Fitting a nanobody to the strands of a dehydratase

How does a binder grip a surface that is already comfortable in water? The site on this target, a dehydratase, is made mostly of β-strands rich in threonine and charged residues, with a few hydrophobic side chains among them. Each polar group that a binder covers gives up water and needs a new partner.

The target sequence is: MTDVSAGDTTSYERTFTREDVERFADVSRDEGEHHVEADEEGRLMVHGLLTATLPTKLGGDLDFVARTMDLTFHRPVYTGETVRCEMTITDVEPQEGRTRVQSRAECTNEDGDVVLVGEYDGVVFD

The starting nanobody is: DVQLVESGGGLVQAGGSLRLSCAASGFTFSRNNMYWGRQAPGKGREWVSFIFIAGGDTAYASSVKGRFTISRDNAKNTLYLQMNNLKPEDTALYYCAKPNPSPTWTNASWGQGTQVTVSS

Computed backbone of the complex, before any changes:
């Protein structure tokens, strides 16, 4: 477990493959046409919630248990694209038996365009 | 080389106002979240306010909310902190900060700071 303070940041990036999207479509049961049928360039649209696994992975590294996730999807993401998530801790409040943590994630594509903003409120238990 | 140069500090009476500036260079200012922190004598650093690249969203520490306003001018690579209704408890060295996100949790780059002293 890593102690964090407001202002601390981290990043994580991932390139989504066709296989990633196909497996997520199966697990999530979201087999909408955009996610299972390739476009004219051979790409699948990445599920918004699959993109959201980037900040979810970063929260998991802290053993963070989210109570609220407020997600805004700004642009579609397609297979073959690399998405970079920057997470900032915005508040840390010690409580009895736990620590309340708020954070903000901003995910960008290779052109620097925002694809996802997430705001999180949750806890890390002692 | 990241350079952050704060200015605008000084001595002010309680209830007064100051506007801090931070001139930034050595990175793409408009693509970075930015924030202000401060350190009072004999205390650790604490955060004051954040400004994010998405939409100008901002956040404030509870002790300054409603009194301080963060803003930025991307054309001038400058970060601002408008401080109104200053209190003696606001006395501190104020730092402009640039996050350095990496695969590990990291601290920001900070400037040398500008002193704000609020007399009662």
């Amino acid at each position: 477990m890593t102690d964090v303070s407001a202002g601390d940041t981290t990043s994580y990036e991932r390139t989504f493959t066709r296989e990633d999207v196909e497996r997520f479509a199966d697990v999530s049961r979201d087999e909408g046409e955009h996610h299972v049928e390739a476009d004219e360039e051979g790409r699948l649209m990445v599920h918004g919630l699959l993109t959201a696994t980037l900040p979810t992975k970063l929260g998991g590294d802290l053993d963070f248990v989210a109570r609220t996730m407020d997600l805004t999807f700004h642009r579609p993401v397609y297979t073959g694209e690399t998405v970079r998530c920057e997470m900032t801790i915005t508040d840390v409040e010690p409580q009895e038996g736990r620590t309340r943590v708020q954070s903000r994630a901003e995910c960008t594509n290779e052109d620097g365009d925002v694809v996802l903003v997430g705001e999180y409120d949750g806890v890390v238990f002692d | 080389d990241v350079q952050l140069v704060e200015s605008g500090g000084g001595l002010v009476q309680a209830g007064g106002s100051l506007r801090l500036s931070c001139a930034a260079s050595g990175f793409t200012f408009s693509r970075n979240n930015m924030y202000w922190g401060r350190q009072a004598p004999g205390k650790g650093r604490e955060w004051v306010s954040f400004i994010f690249i998405a939409g100008g969203d901002t956040a404030y520490a509870s002790s300054v909310k409603g009194r301080f306003t963060i803003s930025r001018d991307n054309a001038k690579n400058t970060l601002y902190l408008q401080m109104n209704n200053l209190k003696p408890e606001d006395t501190a060295l104020y730092y402009c900060a640039k996050p350095n996100p990496s695969p590990t949790w990291t601290n920001a780059s900070w400037g040398q700071g500008t002193q704000v002293t609020v007399s009662s």

All structures and outcomes here come from computed models of the complex, and none is measured. Numbering runs sequentially along each chain, not by an antibody scheme. Each variant is built on the best design so far, and its swaps are carried forward only if it ranks higher.

1. With Phe50Glu/Pro101Asn, does the binder become less sticky toward the target? Phe50 in CDR2 rests against target Gly7 and Thr88, and Pro101 in CDR3 against target Thr10 and Glu86. Yes, it is predicted to be far less sticky, and no reliable bound arrangement emerges. Putting a charge where an aromatic ring lay may be costly, but the effects of the two swaps cannot be separated.

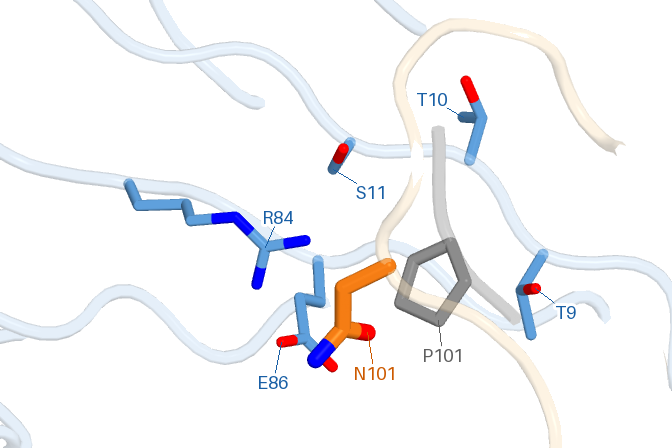
Pro101Asn laid onto the earlier design's pose, with the old side chain gray, the new one orange, and target Thr9, Thr10, Ser11, Arg84 and Glu86 blue. Only one of the repeated predictions is pictured each time, with dashes for its possible hydrogen bonds; the text counts only contacts that most of the models share.

2. Is Phe52Arg/Pro99His a neutral change as far as binding goes? Phe52 in CDR2 covers target Thr88, Arg104 and Glu106, while Pro99 in CDR3 sits on target Thr9. No, it is predicted to be highly detrimental. The binder cannot be placed with confidence. The new arginine might repel target Arg104, and losing proline might loosen CDR3.

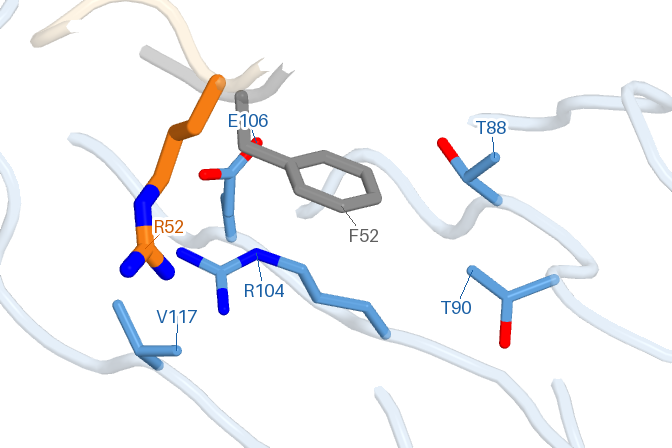
Phe52Arg laid onto the earlier design's pose, near target Thr88, Arg104 and Glu106.

3. Is Asn33Ile an improvement over the best design so far? Asn33 in CDR1 makes a hydrogen bond to target Glu106. No, its predicted binding is on par, and the starting design stays. Isoleucine gives up that bond and only grazes target Thr88 and Glu106. Elsewhere a bond to target Ser11 goes, but the backbone of binder Ile53 bonds to Glu106, and binder Trp47 and Phe50 reach target Thr90, so gains may offset losses.

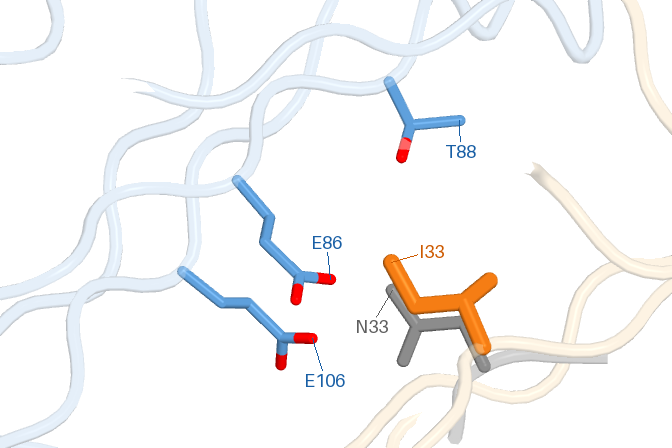
Asn33Ile with target Glu86, Thr88 and Glu106.

4. Does Ile53Val/Ser102Met make the binder less sticky? Ile53 in CDR2 just brushes target Glu106, and Ser102 in CDR3 hydrogen-bonds through its backbone to target Thr10 and Ser11. No, it is predicted to be stickier, and both swaps are kept. The new residues make the same contacts as the old. Nearby, binder Phe50 gains contact with target Thr90, binder Ala54 meets target Val114, and the backbone of binder Asn100 bonds to target Thr9. The loops may settle better, though neither swap can be credited alone.

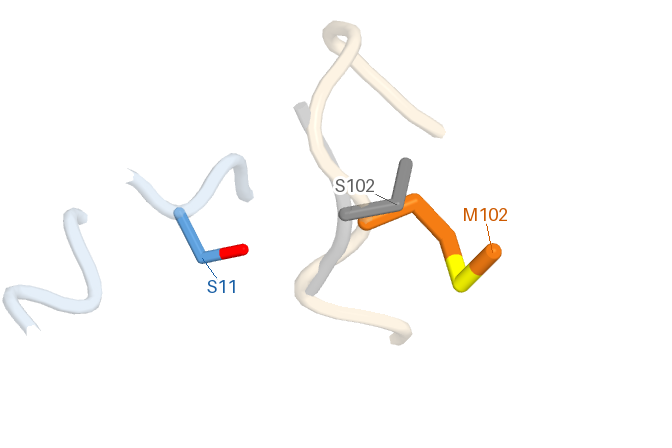
Ser102Met beside target Ser11.

5. Is Phe52Gln/Ala54Asn neutral for binding? Binder Phe52 now lies across target Thr90, Arg104 and Glu106. Its CDR2 neighbor Ala54 fits against target Glu106 and Val114, with backbone bonds to Arg104 and Glu106. No, predicted binding is much worse, with no trustworthy model of the complex. Glutamine lacks the ring's broad face, and asparagine may crowd a close backbone approach.

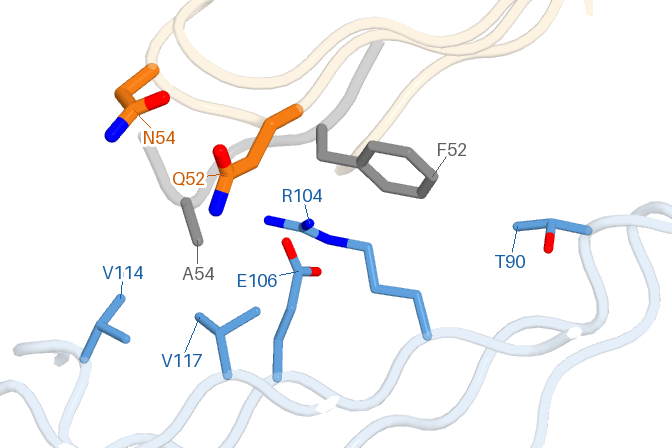
Phe52Gln/Ala54Asn laid onto the earlier design's pose, with target Thr90, Arg104, Glu106 and Val114.

6. Does Pro99Glu improve on the best design so far? Binder Pro99 still leans on target Thr9. No, it is a large step backward in predicted binding, and no convincing pose is found. Here a single swap is responsible. Proline's rigid ring may help shape CDR3, or a charge may be poorly tolerated at this spot.

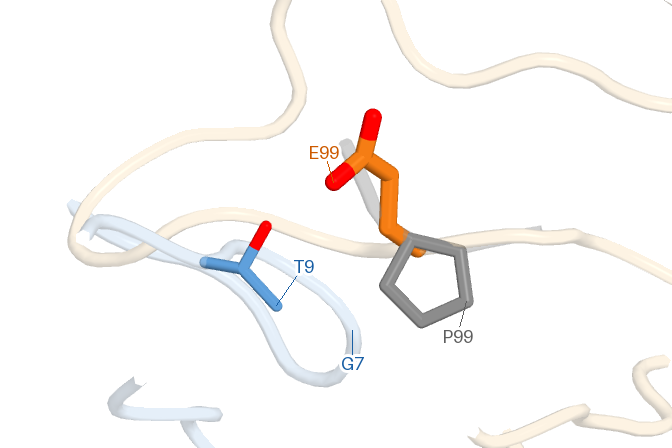
Pro99Glu laid onto the earlier design's pose, near target Gly7 and Thr9.

7. With Phe50Gly, does the binder become less sticky? The ring of binder Phe50 spans target Gly7, Thr88 and Thr90. Yes, it is predicted to be less sticky. Glycine makes no consistent contact. Binder Tyr35 now engages target Thr88, and framework Trp47 trades target Ala6 for Thr90, but hydrogen bonds from binder Asn33 and Ala54 to target Glu106 and Arg104 are lost. The neighbors seem unable to make up fully for the missing ring.

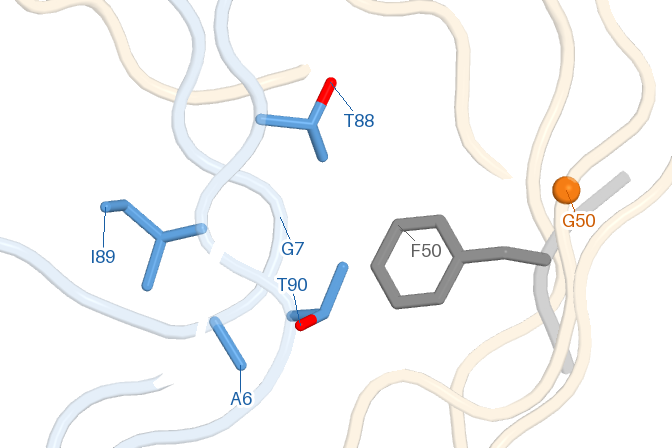
Phe50Gly with target Ala6, Gly7, Thr88 and Thr90.

8. Is Phe52Trp/Pro101Thr a neutral change? Binder Phe52 contacts target Thr90, Arg104 and Glu106. Binder Pro101 touches target Glu86 and bonds through its backbone to target Ser11 and Arg84. No, it is computed to be very damaging, leaving the pose uncertain. Tryptophan may be too bulky despite being aromatic, or branched threonine may distort CDR3.

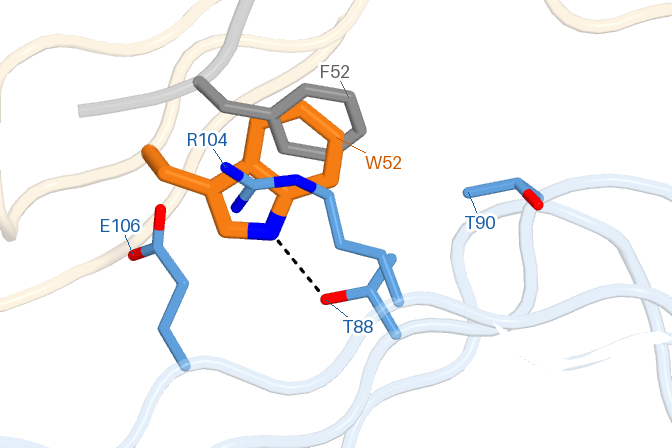
Phe52Trp with target Thr88, Thr90, Arg104 and Glu106.

9. Is Trp105Leu an improvement for binding the target? Trp105 in CDR3 nestles among target Val4, Asp8, Thr9, Thr10, Leu62, Met87 and Ile89. No, it is predicted to be on par, so tryptophan stays. Leucine keeps these contacts except for Met87 and Ile89, while the loop's backbone gains a bond to target Thr10 and loses one to Ser11. A smaller hydrophobic side chain apparently fills enough of this patch.

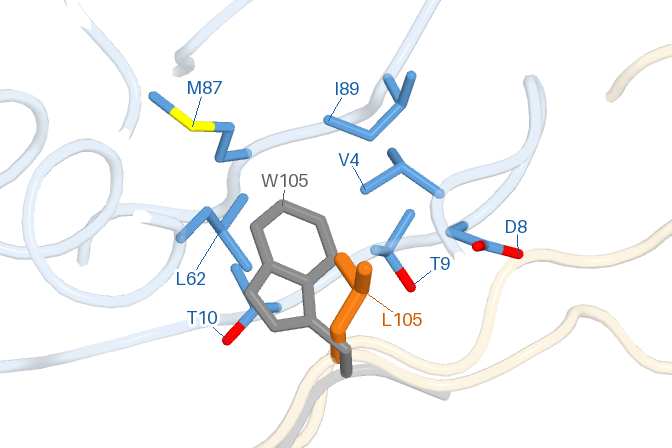
Trp105Leu with target Val4, Asp8, Thr9, Thr10, Leu62, Met87 and Ile89.

10. Does Phe52Tyr/Pro103Gly leave the binder less sticky? Binder Phe52 rests on target Thr90, Arg104 and Glu106, whereas Pro103 in CDR3 only skims target Thr10 and Ser11. Yes, it is expected to be far less sticky, and its placement is unresolved. Tyrosine's hydroxyl may not fit, but glycine could equally make the loop too flexible.

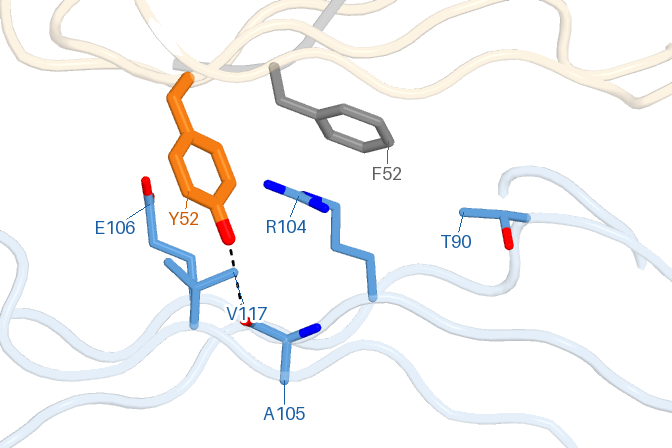
Phe52Tyr with target Thr90, Arg104, Ala105 and Glu106.

11. Is Val53Arg neutral as far as binding goes? Binder Val53 makes only glancing contact with target Glu106. No, it is predicted to be severely detrimental, and it yields no dependable pose. A nearby glutamate does not guarantee a useful salt bridge. Valine's faint contact does not explain the loss, though a branched hydrophobic residue here may support the shape of CDR2.

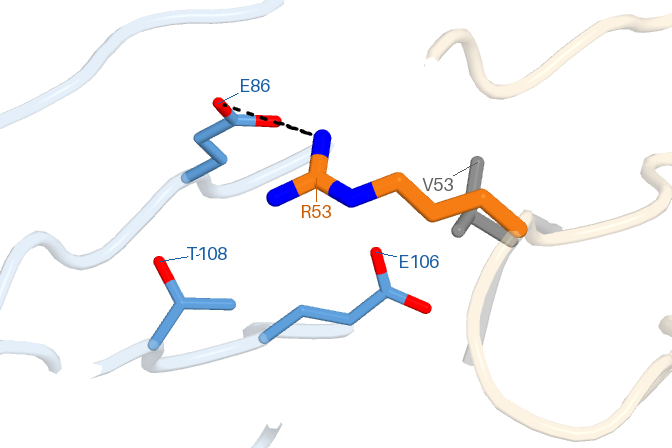
Val53Arg with target Glu86, Glu106 and Thr108.

12. Does Asn100Tyr/Pro101Gln beat the best design so far? In CDR3, the backbone of Asn100 bonds to target Thr9, while Pro101 bonds to target Ser11 and Arg84 and touches Glu86. No, predicted binding falls a long way, with no credible arrangement of the partners. Both new side chains are larger, and either might hold the loop's backbone away from the strands.

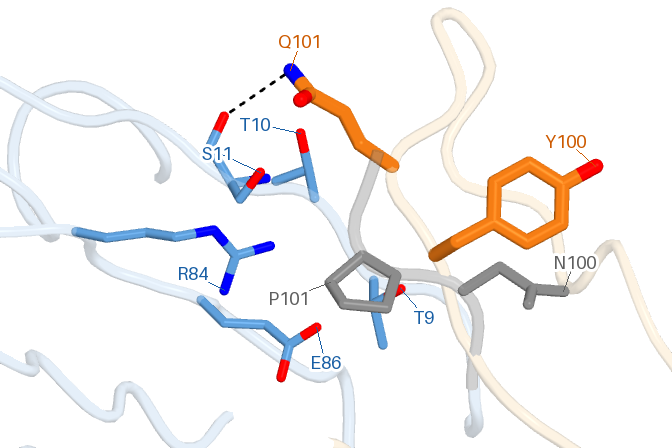
Asn100Tyr/Pro101Gln with target Thr9, Ser11, Arg84 and Glu86.

13. With Phe50Arg/Asn107Phe, is the binder less sticky? Binder Phe50 covers target Gly7, Thr88 and Thr90, and Asn107 in CDR3 hydrogen-bonds to target Asp8. Yes, far less so by prediction, and the modelled pose is unreliable. Arginine brings charge to a packed spot, and phenylalanine's side chain cannot hydrogen-bond as asparagine's does. Either could contribute.

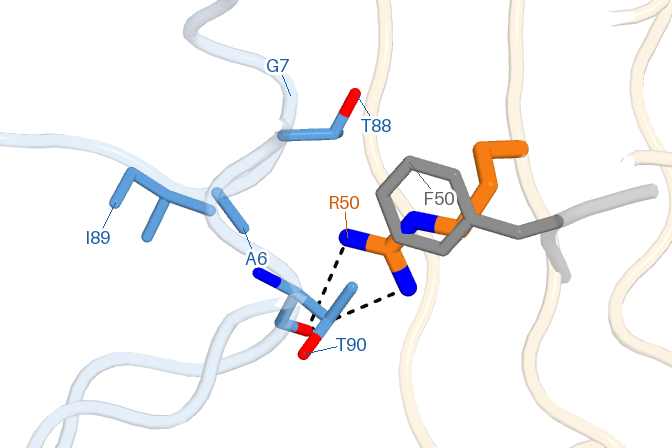
Phe50Arg with target Gly7, Thr88 and Thr90.

14. Is Pro103Glu a neutral change? Binder Pro103 lies just within reach of target Thr10 and Ser11. Yes, it is predicted to be about neutral, and it is not kept. Glutamate touches the same residues just as lightly. The side chain probably faces water, which would explain why the same swap is tolerated here but not at binder position 99.

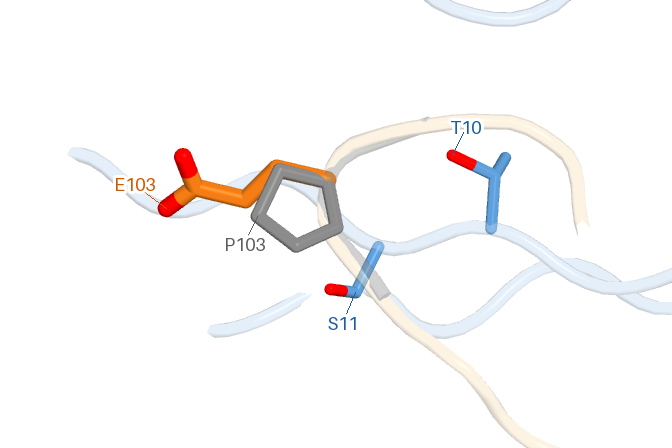
Pro103Glu with target Thr10 and Ser11.

15. Is Asn33Ile/Ala108Pro an improvement over the best design so far? Binder Asn33 bonds to target Glu106, and Ala108 in CDR3 hardly reaches target Gly7. Yes, it is a predicted improvement, and both swaps are carried forward. Pro108 now sits against target Gly7, while Ile33 only brushes target Thr88 and Glu106. Binder Phe50 loses contact with Thr88, Phe52 loses Glu106, and Pro101 loses its bond to target Ser11. Asn33Ile alone is neutral in the starting design, which hints that proline's packing or stiffness helps, but Ala108Pro is not tested alone.

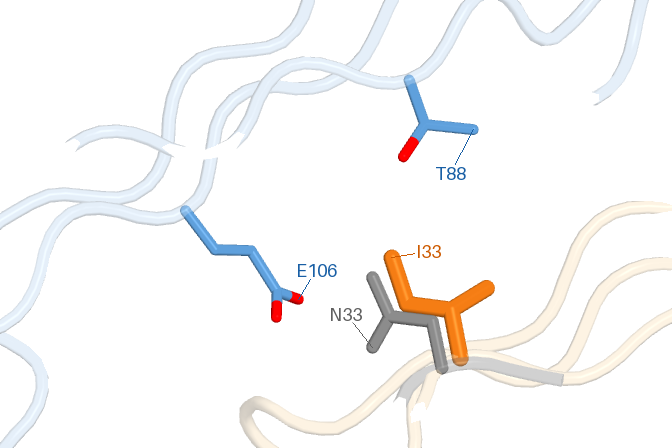
Asn33Ile with target Thr88 and Glu106.

16. Does Pro101Ala make the binder less sticky? Binder Pro101 now has a backbone bond to target Arg84 and rests on target Glu86. No, it is predicted to be stickier, and the swap is kept. Alanine holds both contacts and restores the bond to target Ser11. The backbone of binder Pro103 gains a bond to target Thr10, while binder Asn100 loses its bond to Thr9. A small residue free of proline's ring may let the loop follow the strand more comfortably.

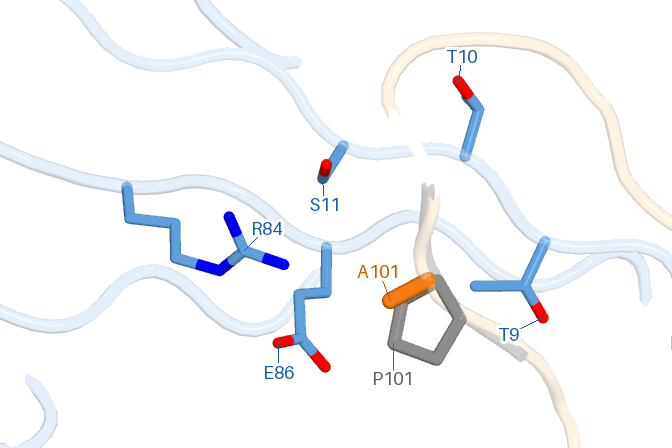
Pro101Ala with target Thr9, Thr10, Ser11, Arg84 and Glu86.

17. Is Tyr35His neutral for binding? Tyr35 in CDR1 lies against target Gly7. No, it is predicted to be strongly detrimental, and no well-defined complex results. Glycine leaves the target's backbone open to a broad ring, and the smaller, more polar histidine may cover it poorly or give the binder's neighboring loops less support.

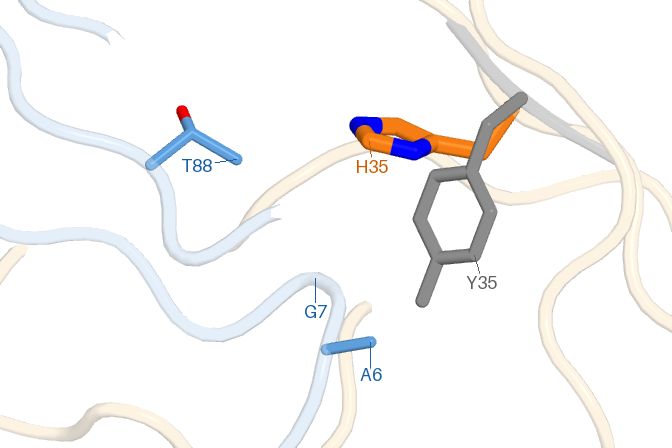
Tyr35His laid onto the earlier design's pose, near target Ala6, Gly7 and Thr88.

The best design overall carries Asn33Ile/Ile53Val/Pro101Ala/Ser102Met/Ala108Pro. It ranks far above the start in predicted binding, and its interface is modelled with moderate confidence.

Its sequence is: DVQLVESGGGLVQAGGSLRLSCAASGFTFSRNIMYWGRQAPGKGREWVSFIFVAGGDTAYASSVKGRFTISRDNAKNTLYLQMNNLKPEDTALYYCAKPNAMPTWTNPSWGQGTQVTVSS

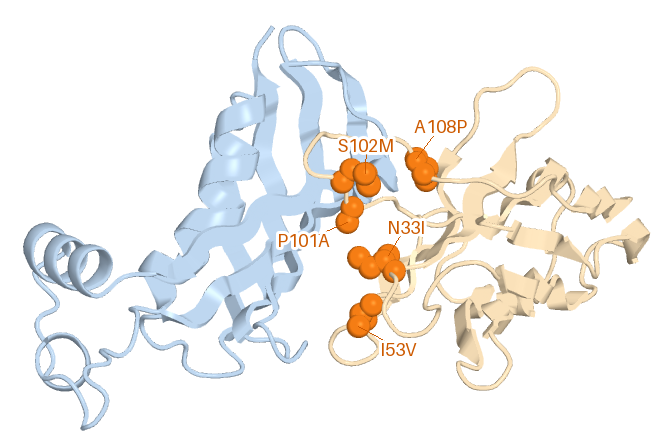
The whole final complex, with the target pale blue, the binder pale orange, and side chains that differ from the start as orange spheres.

What, then, does this target want from a binder? The predictions favor a CDR3 that follows the target strand from Asp8 to Ser11, with binder Met102 and Thr106 pairing backbone to backbone with target Ser11 and Thr9, and binder Asn107 bonding to Asp8. Within that loop they favor proline at 99, a small alanine at 101 and possibly proline at 108. Position 105 reaches the patch around target Leu62 with either tryptophan or leucine, and 103 accepts proline or glutamate.

Beside this loop, the predictions favor aromatic cover: binder Tyr35 and Phe50 over target Gly7, framework Trp47 by target Ala6 and Asp91, and binder Phe52 over target Thr90 and Arg104. The case for Phe52 is less direct, since every replacement comes with a second swap. Valine suits binder position 53, Ala54 brings its backbone close to target Arg104 and Glu106, and binder Asp57 forms a salt bridge with Arg104.

The predictions argue against stripping the ring from binder position 50, and against histidine at 35, arginine at 53 or glutamate at 99. Paired swaps also cast doubt on charges at 50 and 52 and on larger polar residues at 101. Polar as this site is, the models favor meeting it largely with backbone hydrogen bonds and well-fitted, uncharged side chains.